Mutating a nanobody against a peptidase S24 and S26 domain protein

The target is a peptidase S24 and S26 domain protein from Methylophilaceae.

Target sequence, possibly a single domain: MNTFHQPAHPKILEVPTLNPLALPRPIYSGKVRAGQSRFPSPAQDYEQAELDLNKRLVRNPPATFFFTVSGDSMIGAGIFEGSTLVVDRSIKAKSTSIVVAMVEGELMVKRLYKRGAVVKLLSDNPAYAPITLTEGQELIIWGVVTYVINAAA

Starting nanobody, numbered sequentially along the chain: QVQLQESGGGLVQAGGSLRLSCAASRSLFFFSSTNWYRQPPGMQRELVATIRFDGSTNYADSVKGRFTISRDRARNTVYLQMNSLKPEDTGVYYCNAGNDKLEDDTTYEYWGQGTQVTVSS

Modelled complex:
């Protein structure tokens, strides 16, 4: 068994702080471009746009949780060892959602495939086979991953 | 495998009390809700009480004020305290743990085997 290829699973449950301070910060309304621009865009006034990350990331505080990820089965979704997941338990999962789920007692991070009666949990990593749920197997979808936070270095 | 085991049922006189327990083999924290249903003799199973992951509760009108659902996360157990019991509360009581997190109508849920409650007049 290759220990490098461990299924992505959540660790360290955290919750949003109660009544956080508002921290709006500027956000550019235009796109950052590669290469040179000959002319500025007159329609863009990005200095007046603001973003408060708590407002964007924590839309339903009583239902929002944070996990640190261990494992590499979801690297194709940008989820790496040490990533922080923002998970919202108030959102219903659809086919293609990234979910935190428990399957046969094991907690994992997977992409849901659901079409009719067919349920699969997919890894966004070709080293891992899909998990096909059979009749009688337990599945608990705990919540939907809405954001992934990675340190850029 | 998720297993739910009810206990605490029995025979009780009208006006009495019983406390039902539902022990789970998986952490109840991971389900969206844990529920008590009952099936009166010759009738369909009906929802009695719900406790959701956030601690909020809901009750059938017929039991409001008399029944209380609660949970003990450390013991991984959900309780139904039934007070002021009436003969019409007689039935088999089932514990149910549900996950309603899918956008389609599919619900993944797990049931206990039931415990009999009989309320004599």
């Amino acid at each position: 068994m290759n220990t490098f290829h461990q299924p992505a699973h959540p660790k360290i449950l955290e919750v949003p702080t109660l009544n956080p301070l508002a921290l709006p910060r500027p956000i550019y309304s235009g796109k950052v471009r590669a290469g040179q621009s000959r002319f500025p865009s007159p329609a863009q006034d990005y200095e007046q746009a603001e973003l408060d990350l708590n407002k964007r990331l924590v839309r339903n505080p009583p239902a929002t949780f944070f996990f640190t990820v261990s494992g590499d089965s979801m690297i194709g979704a940008g989820i790496f060892e040490g990533s922080t997941l923002v998970v919202d338990r108030s959102i219903k999962a659809k086919s293609t959602s990234i979910v935190v789920a428990m399957v046969e007692g094991e907690l994992m991070v997977k992409r849901l495939y659901k079409r009719g009666a067919v349920v699969k949990l997919l890894s966004d990593n070709p080293a891992y086979a899909p998990i096909t749920l059979t009749e009688g197997q337990e599945l608990i979808i705990w919540g939907v991953v809405t954001y992934v936070i990675n340190a850029a270095a | 495998q998720v297993q739910l085991q009810e206990s605490g049922g029995g025979l009780v006189q009208a006006g009495g009390s019983l406390r039902l327990s539902c022990a789970a083999s998986r952490s109840l924290f991971f389900f969206s809700s844990t529920n008590w249903y009952r099936q009166p003799p010759g009738m369909q199973r009906e929802l009695v009480a719900t406790i959701r992951f956030d601690g909020s509760t809901n009750y059938a009108d017929s039991v409001k004020g008399r029944f209380t659902i609660s949970r003990d996360r450390a013991r991984n157990t959900v309780y139904l305290q039934m007070n002021s019991l009436k003969p019409e509360d007689t039935g088999v009581y089932y514990c149910n743990a549900g996950n309603d997190k899918l956008e389609d109508d599919t619900t993944y849920e797990y049931w206990g085997q039931g415990t009999q409650v009989t309320v004599s007049s």

Every structure and binding effect described here is inferred by computation, not observed in an experiment.

1. The first variant is F31→W/F53→E/E103→A. In the binder, F31 touches target R89 and I140, F53 lies against A63 and R89, and E103 meets K92, A93 and K94. The variant ranks about level with the start, which remains the parent sequence, the best design so far. W31 keeps I140, E53 forms a salt bridge with R89, and A103 retains all three contacts, suggesting that position 103 needs no charge.

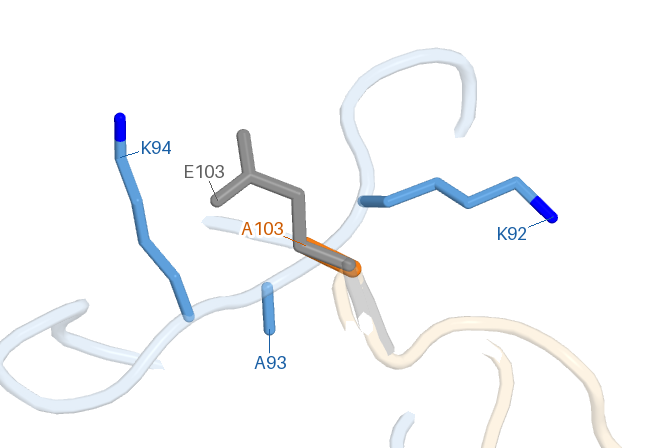
E103→A beside target K92, A93 and K94, with the old side chain gray, the new one orange and target residues blue. Each close-up shows one of several predicted models, with close polar atoms joined by dashes; the text counts only contacts that most of the models share.

2. R26→Y/F30→N alters CDR1, where R26 touches target G105 and pairs with E138, and F30 contacts R89, M102, L107 and W142. The result is a large predicted gain, and this becomes the parent sequence. Y26 rests on target M102 and G105, hydrogen-bonding to the G105 backbone and E138. N30 gives up L107 but adds a hydrogen bond to W142. Either mutation may help by combining packing with polar bonds.

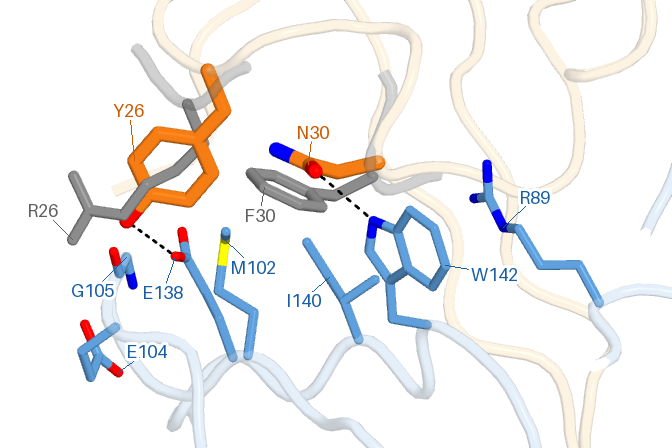
R26→Y/F30→N among target M102, G105, E138 and W142.

3. K101→P/E103→D/T106→S changes CDR3. K101 contacts target R89, A93 and I141, E103 meets A93 and K94, and T106 hydrogen-bonds to K114. This variant scores far below the parent sequence. P101 loses R89, D103 loses the backbone bond to A93, and S106 has no lasting contact. Several of the loop's anchors seem to loosen together.

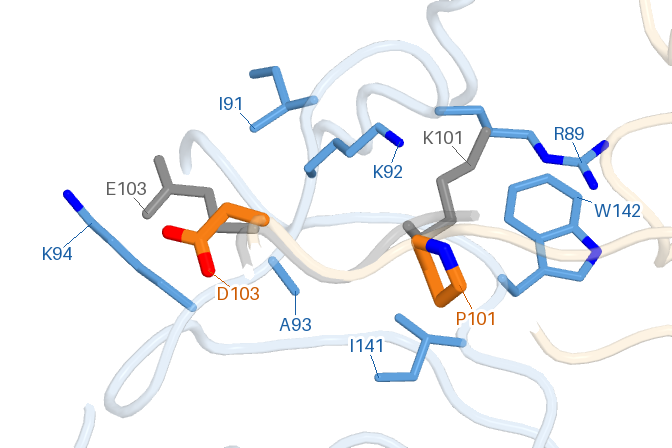
K101→P/E103→D near target R89, A93, K94 and I141.

4. Y26→R/N30→F/E103→D restores the original CDR1 residues, replacing those that bond to target G105, E138 and W142, and shortens the side chain beside K94. It ranks far lower, and no reliable binding mode emerges. Undoing the earlier gain probably contributes. D103 is also suspect, being the only difference from the starting design, which does have a modelled interface.

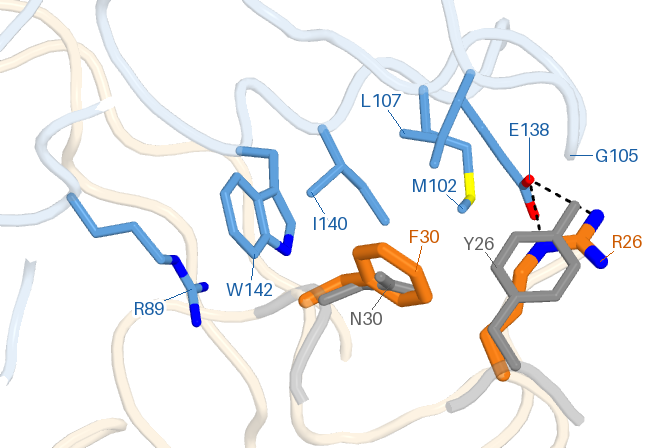
Y26→R/N30→F by target M102, G105, E138 and W142.

5. Y26→K alone replaces the ring that contacts target M102, G105 and E138. A predicted loss follows. K26 only brushes E104, G105 and E138, despite the two acidic partners on offer. A flexible positive chain appears to be a poor substitute for tyrosine's flat surface and hydrogen bonds.

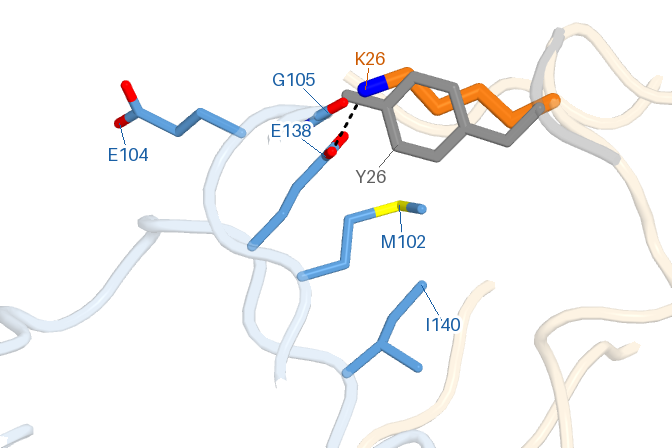
Y26→K near target E104, G105 and E138.

6. F31→S changes a residue whose ring lies on target I140 and whose backbone bonds to R89. The variant scores far below the parent sequence and cannot be placed on the target with confidence. Since tryptophan is tolerated in variant 1, position 31 probably needs a large nonpolar surface to cover I140.

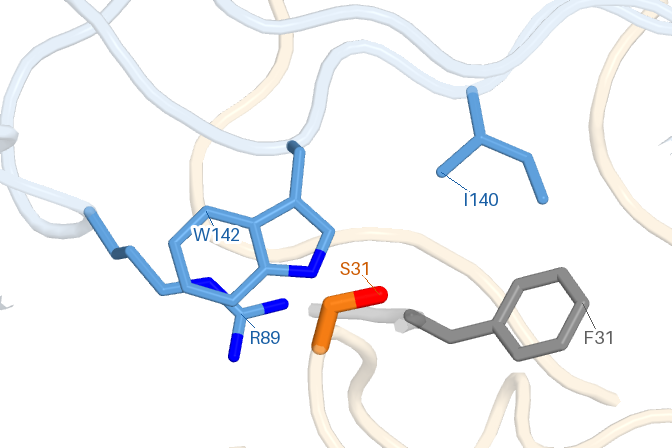
F31→S, laid onto the parent's pose, with target R89, I140 and W142.

7. D54→S concerns a CDR2 residue that only grazes target P62. The ranking is essentially unchanged, and the parent sequence stays. S54 makes no persistent contact, as fits a position at the rim of the site.

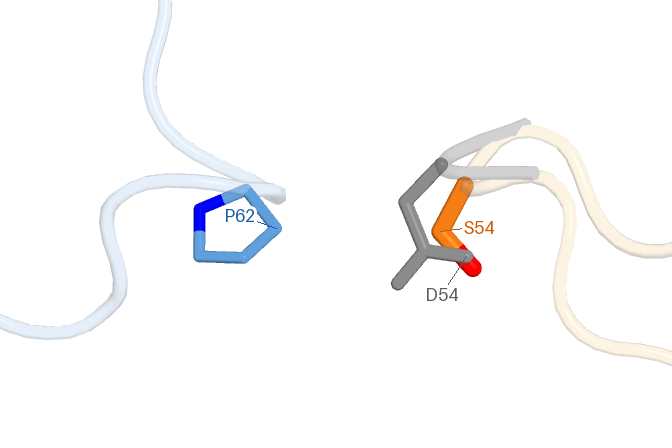
D54→S beside target P62.

8. F53→I puts a branched aliphatic chain in place of the ring against target A63, F65 and R89. It ranks lower. I53 scarcely reaches R89, and binder N30 also loses its contact with target M102. Hydrophobicity alone seems insufficient: isoleucine offers neither the ring's reach nor the salt bridge that glutamate makes in variant 1.

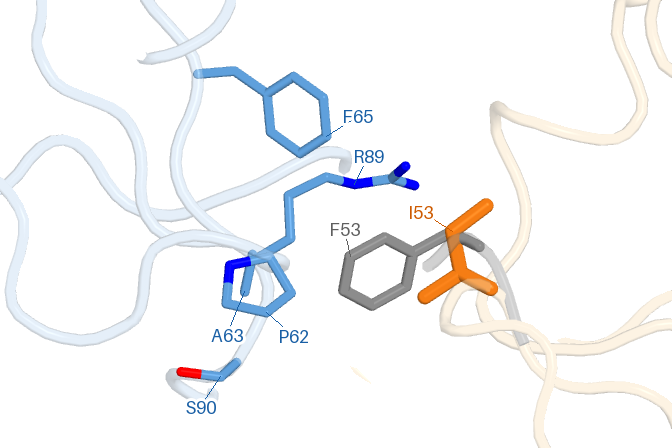
F53→I facing target A63, F65 and R89.

9. In F29→Y/N30→L, both original residues bond through their backbones to target R89. F29 also packs against F65 and W142, while N30 touches M102 and hydrogen-bonds to W142. The predicted loss is large, leaving no dependable model of the complex. Tyrosine may push a hydroxyl into a nonpolar patch, and leucine lacks asparagine's hydrogen-bonding amide, but their effects cannot be separated.

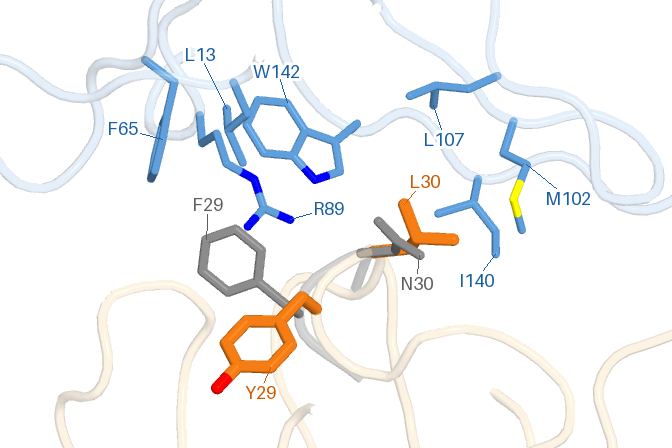
F29→Y/N30→L near target F65, R89, M102 and W142.

10. F29→D/K101→E/L102→W replaces the ring on target F65 and W142, the lysine along R89 and I141, and the leucine against K114. The variant ranks far lower, with its position on the target unresolved. A carboxylate between aromatic residues is a plausible cause, although either CDR3 mutation could contribute.

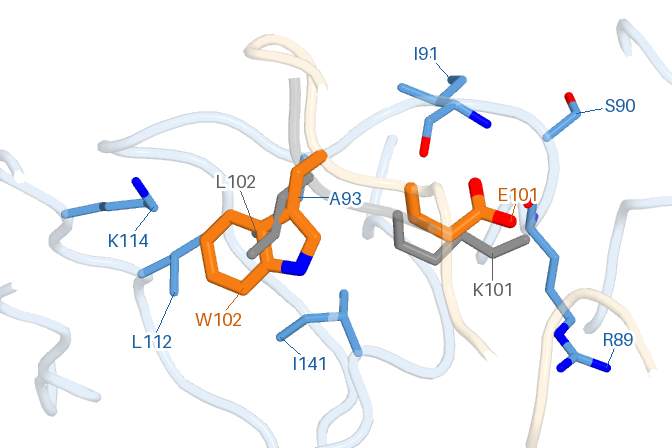
K101→E/L102→W among target R89, K114 and I141.

11. F53→Y/G98→A/N99→D spans two loops. F53 lies against target A63, F65 and R89, G98 has no regular partner, and N99 touches I140 and I141. This variant scores above the parent sequence and replaces it. Y53 keeps the ring's contacts and adds a hydrogen bond to the R89 backbone, D99 retains a bond to the I141 backbone, and A98 stays clear of the target. Binder D100 gains a backbone bond to K92, while K101 trades its bond to R89 for bonds to I141 and W142. The new hydroxyl or the shift in CDR3 could account for the gain.

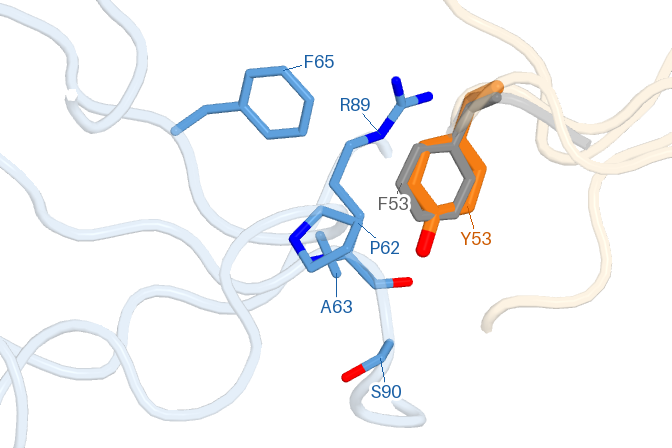
F53→Y against target A63, F65 and R89.

12. K101→M replaces a lysine that bonds to the target backbone at A93, I141 and W142 but holds its positive charge close to R89. The variant ranks higher and is carried forward. M101 keeps the packing on R89 and I141 and the A93 backbone bond, and binder D100 gains a salt bridge to target K92. Removing charge repulsion while keeping a long, slender chain probably outweighs the two lost hydrogen bonds.

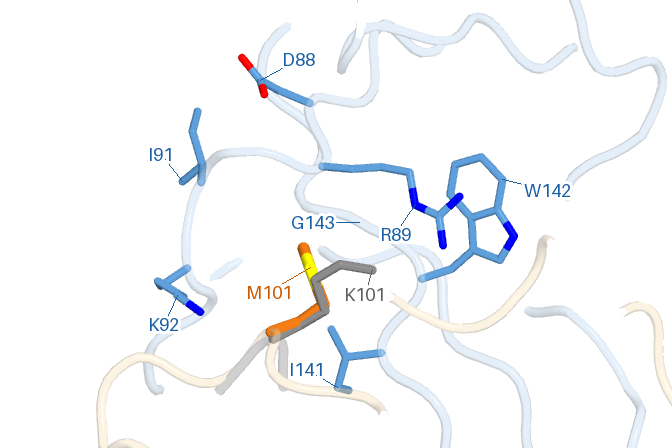
K101→M near target R89, I141 and W142.

13. L102→Q/D104→W changes two binder residues at target K114: L102 packs against it and I141, and D104 forms a salt bridge with it. A large predicted loss results, with no trustworthy arrangement of the two proteins. Making the leucine polar and removing the negative charge may each weaken the hold on this lysine.

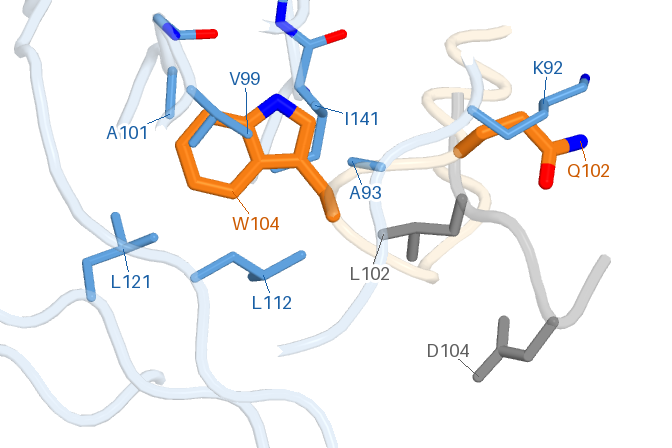
L102→Q/D104→W, laid onto the parent's pose, near target K92, L112 and I141.

14. Y26→I/M101→F replaces the tyrosine at target M102, G105 and E138 and the methionine along R89 and I141. It scores below the parent sequence. I26 loses both hydrogen bonds and only skims target M102 and I140. F101 keeps methionine's contacts and adds W142, while binder F31 loses its backbone bond to R89. Variant 5 makes the missing tyrosine the likelier cause, though F101 may share in it.

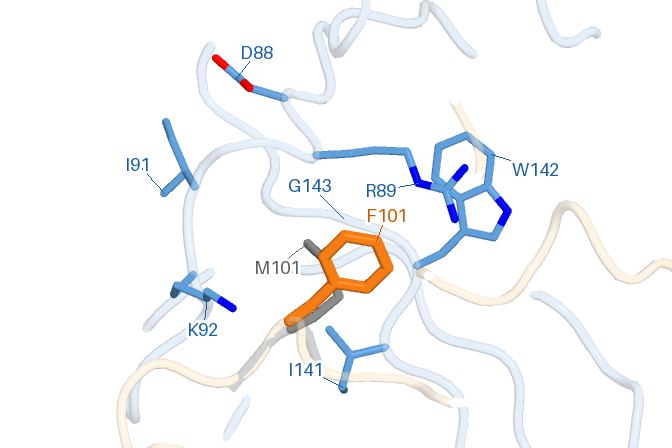
M101→F near target R89, I141 and W142.

15. D100→F/M101→L alters the aspartate paired with target K92 and the methionine against R89 and I141. The variant ranks far lower and yields no convincing complex. Phenylalanine cannot form the salt bridge, and branched leucine may fit less well than methionine, so neither can be singled out.

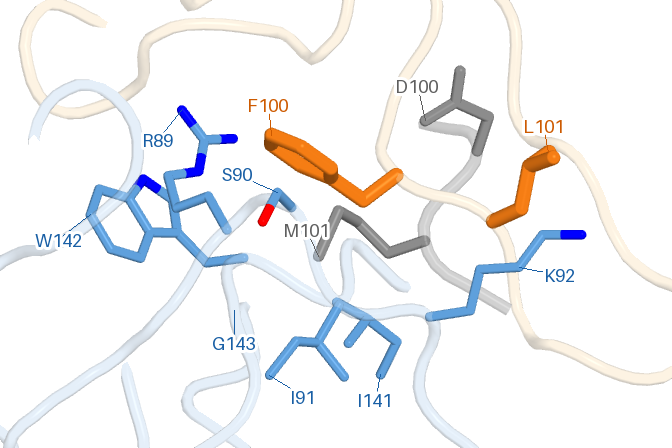
D100→F/M101→L by target R89, K92 and I141.

16. Y53→H/D100→G/T106→E changes the ring at target A63, F65 and R89, the salt bridge to K92 and the hydrogen bond to K114. The predicted loss is large, and the binding mode is too uncertain to supply contacts. This variant shares the removal of D100 with variant 15, which hints that the aspartate matters without isolating it.

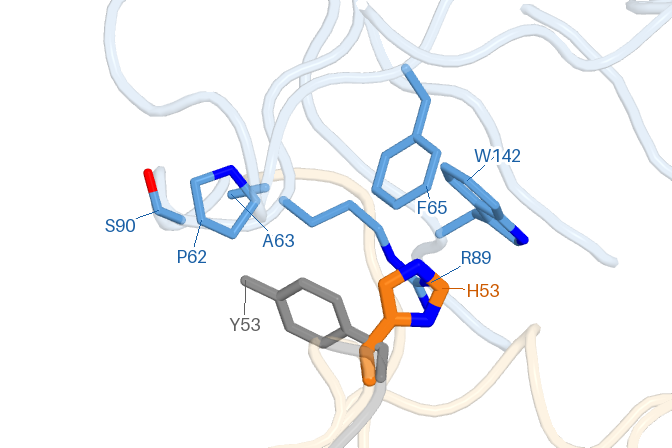
Y53→H, laid onto the parent's pose, facing target A63, F65 and R89.

The best design is variant 12, which carries R26→Y/F30→N/F53→Y/G98→A/N99→D/K101→M. It ranks far higher than the start, and its predicted interface is of moderate confidence.

Final sequence: QVQLQESGGGLVQAGGSLRLSCAASYSLFNFSSTNWYRQPPGMQRELVATIRYDGSTNYADSVKGRFTISRDRARNTVYLQMNSLKPEDTGVYYCNAADDMLEDDTTYEYWGQGTQVTVSS

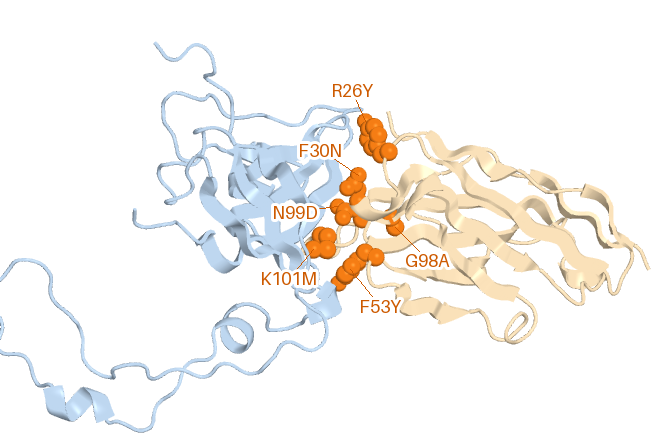
The final complex, with the target pale blue, the binder pale orange and the side chains that differ from the start as orange spheres.

The predictions favor a binder that covers the target's nonpolar patches with rings while hydrogen-bonding to the exposed backbone nearby. The clearest preferences are tyrosine at binder position 26, against target M102, G105 and E138; a large aromatic at 31, over I140; and a ring at 53, across A63, F65 and R89. At 101, uncharged methionine is preferred to lysine beside target R89.

Support is less direct for binder F29 and N30 around target W142, and for D100 and D104 opposite target K92 and K114, because these change only alongside other residues. The same holds for binder L102 and T106 at K114. Binder V2, Y108 and Y110 complete the interface at target E138 and L139 but are untested, while position 54 accepts serine and 103 appears to accept alanine. The predictions argue against a small polar residue at 31, lysine at 26, isoleucine at 53 and a positive charge next to R89. More tentatively, they disfavor aspartate at 103 and removing the acidic partners of the target's lysines K92 and K114.